Researcher: The target is a DUF211 domain-containing protein from the TACK group, possibly a single domain of it. Its sequence is: MSRSPLGKSNSKRTFIRKLVLDVVKPHEPDIVEVADAISKLDGVKKVEVEVRDYDSNIERLKLIVEGDDLDEDDIMELIKYYGGNVASVDGVTVESEEFID

The starting design is a 66-residue minibinder: SLSMGEREEVKKVLRVILPILQREAAELHSMLDNEAQYMSEEERHEVFVTKSAVKAKIKAIKRVLQ

Predicted complex (target, then binder):
Amino acid sequence: MSRSPLGKSNSKRTFIRKLVLDVVKPHEPDIVEVADAISKLDGVKKVEVEVRDYDSNIERLKLIVEGDDLDEDDIMELIKYYGGNVASVDGVTVESEEFID
Amino acid sequence: SLSMGEREEVKKVLRVILPILQREAAELHSMLDNEAQYMSEEERHEVFVTKSAVKAKIKAIKRVLQ
Repeated sequence: MSRSPLGKSNSKRTFIRKLVLDVVKPHEPDIVEVADAISKLDGVKKVEVEVRDYDSNIERLKLIVEGDDLDEDDIMELIKYYGGNVASVDGVTVESEEFID
Repeated sequence: SLSMGEREEVKKVLRVILPILQREAAELHSMLDNEAQYMSEEERHEVFVTKSAVKAKIKAIKRVLQ
């Protein structure tokens, strides 16, 4: 176990740096609009979108969001408002930082 | 740089501001839930961005107050 048994309380904070999402959405809005909208959320630095599958009604996307302090709820809510559905969270990168007071 | 007394004074102010910001975030969230059908896509996006910024301030304040 990496927990400290000596009772030292770390000022460690954890930050979500990257999310990899499997998303199903209607064709509109297009992937450029989706990527642009997500990129403007606080904490987001980069958005990559790959179309994985495509039919007459929907697109299936691999959505990769990177940043300093991602808020997964913000990203999920925005996708929902575009009519999308997050089918799965395929990857998460979390980074810890210690704060010295 | 702040002394320990100055840090506690700042924390008192932040404890007053925090619930105000939380209410603002909740209002923006409710606006998205209840009024989205009356907004353009750009208007909804602006509300999302505003809510995200308020939530970031809330997170920063909570980290200071922990």

What is the site on the target like?

Modeller: It spans helices, strands and loops, mixing nonpolar and aromatic residues such as A37, L41, L78 and Y81 with charged ones such as R13, E33, K40, D69, D71, D74 and E77. Every structure and binding verdict here is computed, not measured. Each trial is compared with the parent, meaning the best design so far.

Researcher: What does K55L do, in the binder's second helix?

Modeller: It ranks worse. Leucine replaces a positive charge with a nonpolar branch, but neither the start nor this variant can be placed reliably on the target, so contacts cannot explain the result.

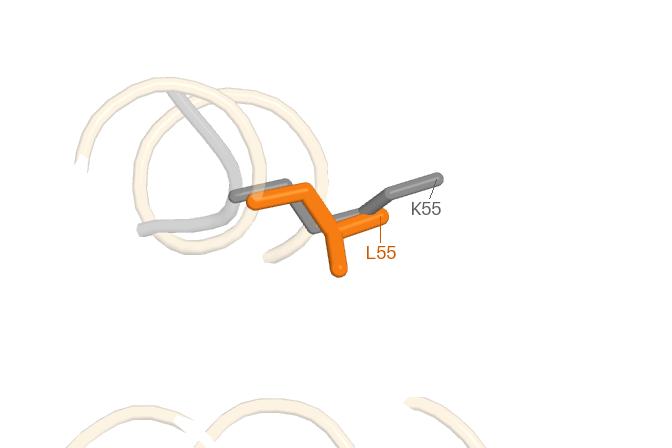
Binder substitution K55L, with the old binder laid onto the new pose, shows the old side chain in gray and the new in orange, with no target residue (otherwise blue) close enough to draw. Throughout, dashed lines are the polar contacts of just the one model drawn; the description keeps to bonds found in a majority of the models.

Researcher: And S52A, on the same helix?

Modeller: Predicted affinity falls. Alanine generally suits a helix, but it lacks serine's hydrogen-bonding hydroxyl. With the binding mode unresolved, no partner can be assigned to that group.

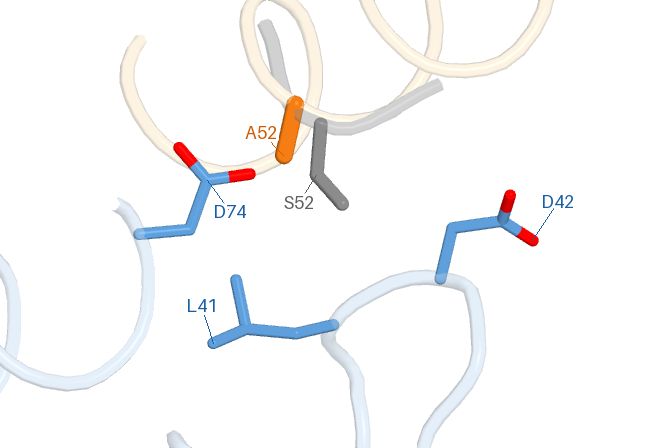
Binder substitution S52A is shown with target L41, D42 and D74.

Researcher: What about its neighbor, with K51H?

Modeller: That is computed to be unfavorable. A long, positive side chain becomes a shorter, mostly neutral ring, and the binder's placement stays uncertain.

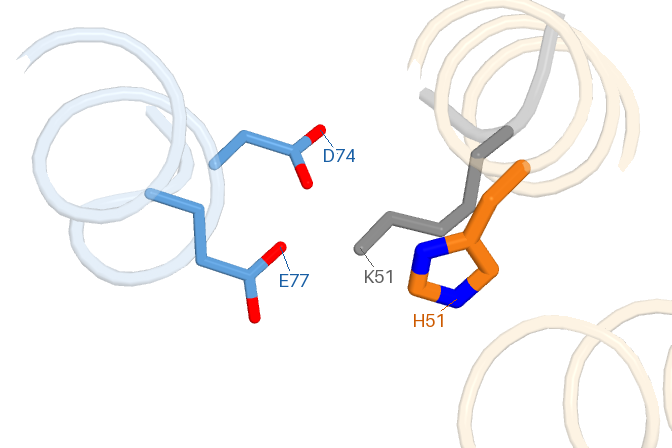
Binder substitution K51H is shown with target D74 and E77.

Researcher: How does E41F/S52H/R63N fare?

Modeller: It ranks below the parent. The second helix loses charges at 41 and 63 and gains rings at 41 and 52. There is no dependable interface to inspect, and the substitutions cannot be judged separately.

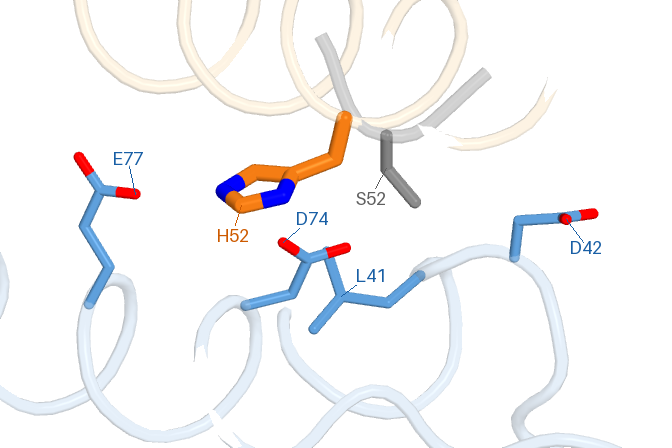
Binder substitution S52H is shown with target L41, D42, D74 and E77.

Researcher: What if K55E reverses the charge at binder position 55?

Modeller: Predicted affinity falls. Glutamate might be poorly suited to a site with so many acidic residues, but neutral leucine also ranks worse here, so losing lysine may be what matters. No settled pose supports either reading.

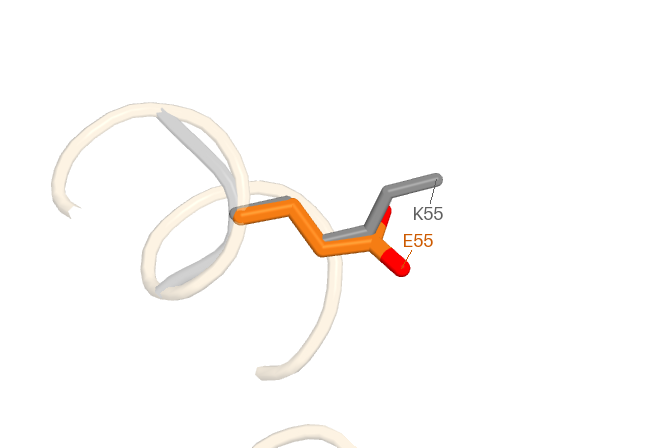
Binder substitution K55E is shown with the old binder laid onto the new pose and no target residue near enough to draw.

Researcher: And K55M?

Modeller: It too is computed to be unfavorable. Methionine keeps much of lysine's length and flexibility. Like leucine and glutamate, it removes the positive charge, which suggests that the charge is useful, although the docking remains undefined.

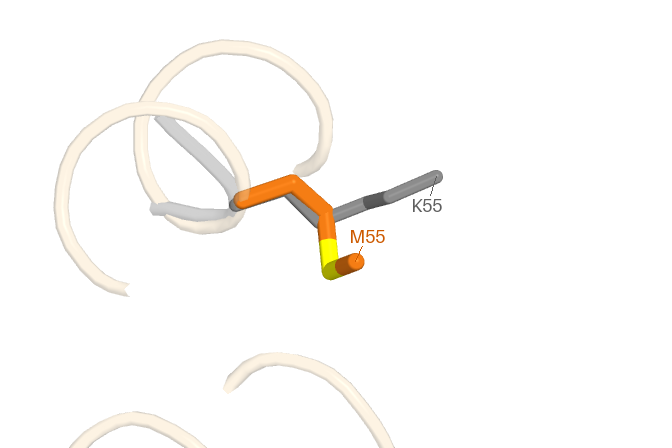
Binder substitution K55M is shown with the old binder overlaid on the new pose and no target residue within drawing range.

Researcher: What happens with L32Q/F48S/R63K, which changes both binder helices?

Modeller: It ranks worse. Position 32 in the first helix and position 48 in the second turn polar, while 63 stays positive. Losing nonpolar surface could be costly, but there are no trustworthy contacts to confirm that.

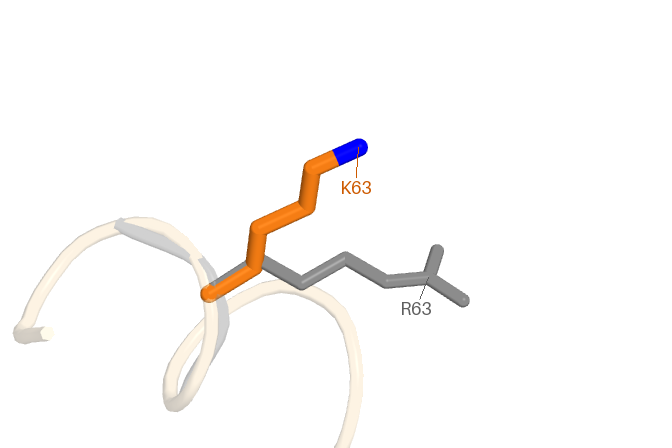
Binder substitution R63K is shown with the old binder laid onto the new pose and no target residue close enough to include.

Researcher: How about F48Y alone?

Modeller: Predicted affinity falls. Tyrosine keeps the aromatic ring and adds a hydroxyl. The complex is too uncertain to show why that matters.

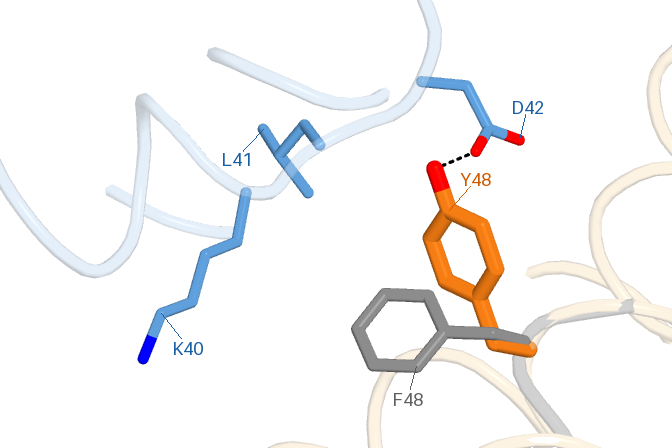
Binder substitution F48Y is shown with target K40, L41 and D42, with the old binder laid onto the new pose.

Researcher: And L32D/E41L/F48V?

Modeller: The combination is computed to be unfavorable, again without a reliable pose. The binder gains an acid at 32, loses one at 41 and gives up its ring at 48. Aspartate and valine are relatively poor helix formers, which might contribute.

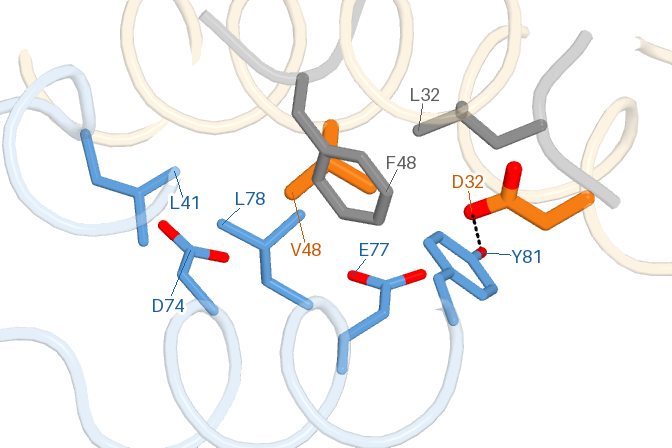
Binder substitutions F48V/L32D are shown with target L41, D74, E77, L78 and Y81.

Researcher: What does S52N give?

Modeller: It ranks worse, so the starting design is still the parent. Asparagine is polar like serine but larger, with different hydrogen-bond geometry. Its surroundings on the target cannot be established.

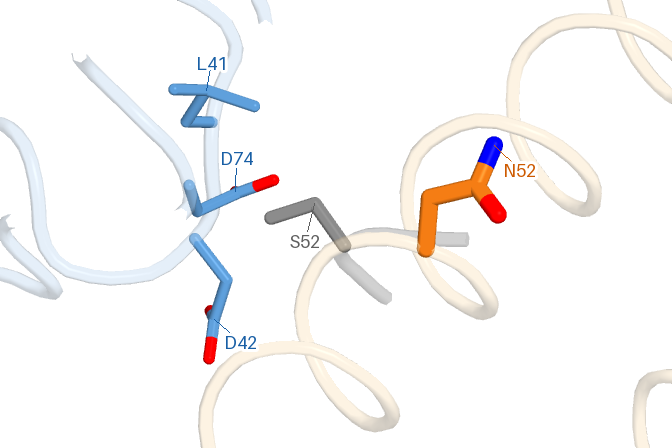
Binder substitution S52N is shown with target L41, D42 and D74.

Researcher: What about H45L, in the second helix?

Modeller: Predicted affinity rises sharply. With histidine the binder has no well-defined position, whereas now it docks with L45 resting against target A37 and L78. These helical residues form a nonpolar patch, which plausibly suits leucine better than a polar imidazole ring. H45L is carried forward.

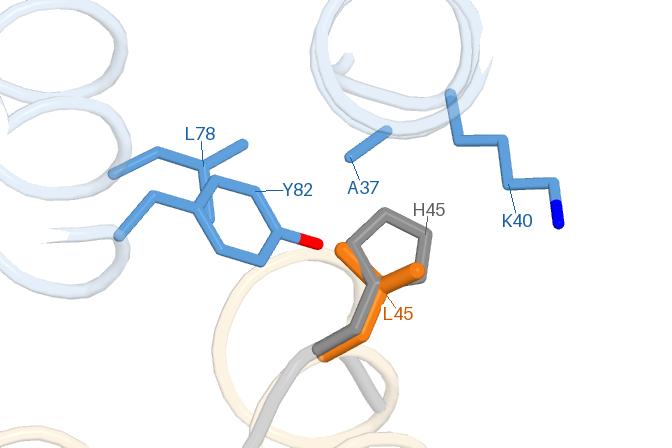
Binder substitution H45L is shown with target A37, K40, L78 and Y82.

Researcher: On that parent, what does S52R do?

Modeller: It ranks far worse. In the parent, binder S52 sits against target L41 and hydrogen bonds to D74 and to the backbone of D42. With arginine, the binder no longer docks convincingly. A positive charge might seem suited to those acids, but the likely problem is fitting a long side chain where a small one makes close contacts.

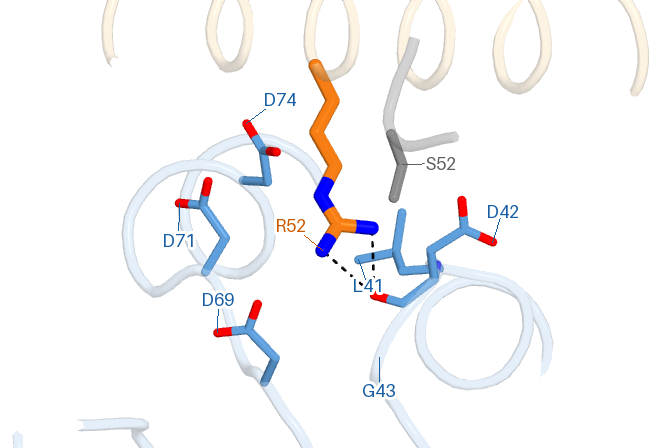
Binder substitution S52R is shown with target L41, D42, G43, D69, D71 and D74.

Researcher: And S52N, now with L45 in place?

Modeller: Predicted affinity falls steeply, and the defined interface around serine gives way to an uncertain pose. Even a modestly larger polar group seems not to fit. Since alanine also ranks worse on the starting design, my inference is that this position needs both small size and a hydroxyl. The parent keeps S52.

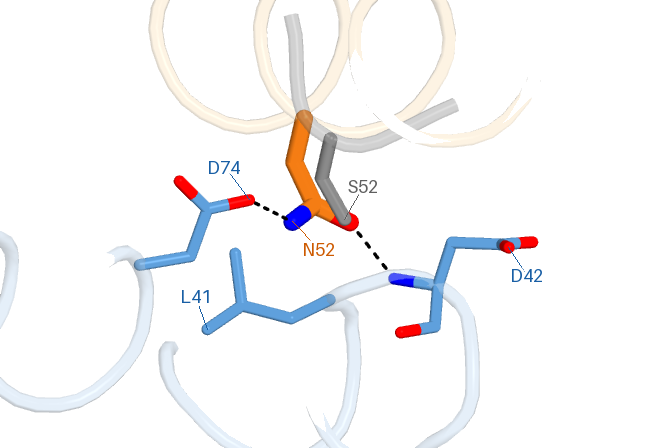
Binder substitution S52N, in the L45 background, is shown with target L41, D42 and D74.

Researcher: How does K59R fare, farther along the second helix?

Modeller: It is computed to be favorable. Lysine forms a salt bridge with D69 in a target loop. Arginine keeps that pairing, hydrogen bonds to the D69 backbone, and also lies against D71 and forms a salt bridge with it. Its broad guanidinium group probably spans this acidic loop better than lysine's amine can.

Elsewhere, binder R7 comes into contact with target D101, and binder S52 loses its hydrogen bond to target D74, so that particular bond appears dispensable. The parent now carries H45L/K59R.

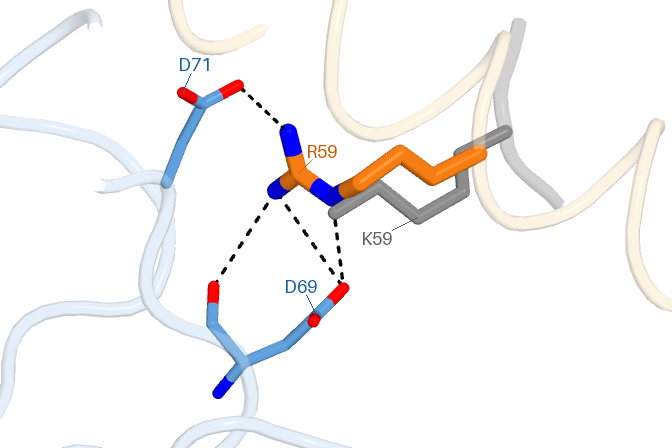
Binder substitution K59R is shown with target D69 and D71.

Researcher: What happens with H29Q/E41K/R44W?

Modeller: It ranks better. In the binder's first helix, H29 only grazes target E77, while Q29 hydrogen bonds to it. In the second, E41 sits near the similarly negative target E33, while K41 forms a salt bridge with E33 and lies against Y81 and Y82. Binder R44 touches and hydrogen bonds to target Y81, whereas W44 gives up that bond and rests against both L78 and Y81.

Nearby contacts shift too. Binder F48 leaves target Y81 and gains L41 and D74, binder L45 loses target L78, and binder D33 ends up near target E77, a possible repulsion. Better charge pairing at 41 and broader nonpolar contact at 44 could both help, but no substitution is tested alone. All three are carried forward.

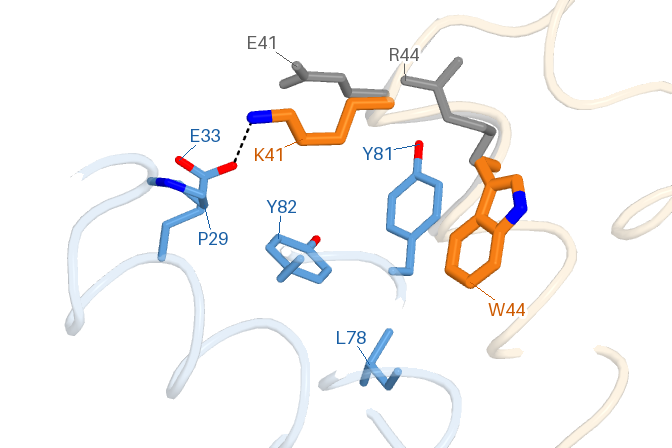
Binder substitutions E41K/R44W are shown with target P29, E33, L78, Y81 and Y82.

Researcher: And R59L?

Modeller: Predicted affinity falls. Leucine only brushes target D69, giving up arginine's salt bridges, its backbone hydrogen bond and its contact with D71. The hydrogen bond from binder Q29 to target E77 and the salt bridge from binder K51 to target D74 also disappear. Binder D33 is no longer close to E77, but that apparently does not compensate. Arginine outranks both lysine and leucine here, suggesting that charge and hydrogen-bonding reach both count. R59 stays.

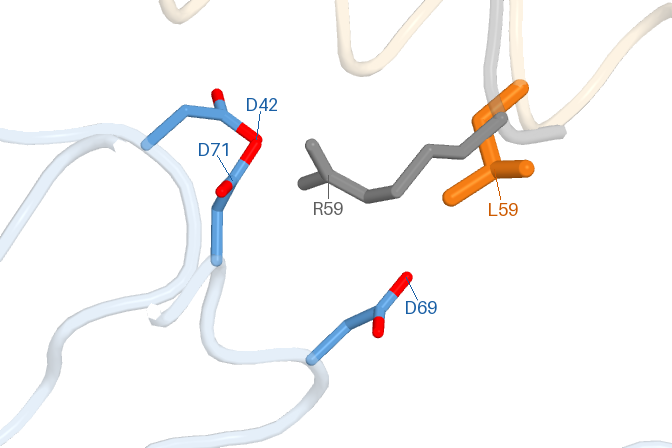
Binder substitution R59L is shown with target D42, D69 and D71.

Researcher: Which design ranks best overall?

Modeller: The one carrying H29Q/E41K/R44W/H45L/K59R, which ranks far better than the start and has a confidently predicted interface. Its sequence is: SLSMGEREEVKKVLRVILPILQREAAELQSMLDNEAQYMSKEEWLEVFVTKSAVKAKIRAIKRVLQ

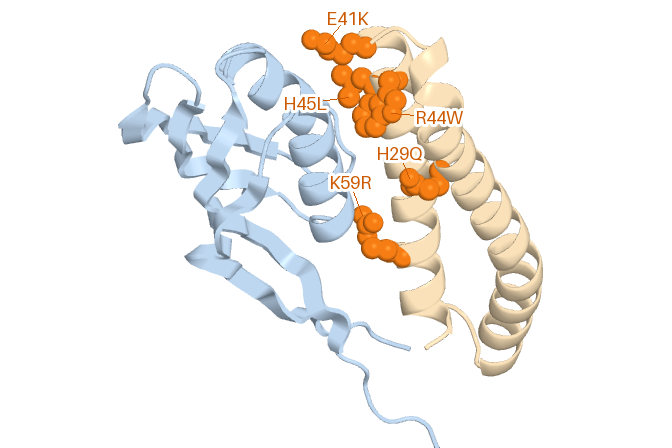
The whole final complex is shown with the target in pale blue, the binder in pale orange and the side chains that differ from the start as orange spheres.

Researcher: What does this target want from a binder?

Modeller: The predictions favor an interface carried mainly by the binder's second helix, with a nonpolar center. The clearest evidence is for leucine at 45, against target A37. Beside it, binder F48 covers target L41 and L78, and binder W44 meets L78 and Y81. Position 52 favors serine, small enough to sit against target L41 while hydrogen bonding to the D42 backbone.

Around that center, the predictions favor positive side chains facing the target's acids, especially arginine at 59 for D69 and D71. Binder K51 pairs with target D74 and E77, K55 with D71 and D74, R63 with D69, and K41 with E33. Binder Q29 adds a hydrogen bond to E77 from the first helix, though Q29, K41 and W44 are supported only as a set.

They argue against histidine at 45, larger side chains at 52 and leucine at 59. More tentatively, because those comparisons lack reliable poses, they also disfavor removing the hydroxyl at 52, replacing the phenylalanine at 48, or giving up the positive charge at 51 or 55.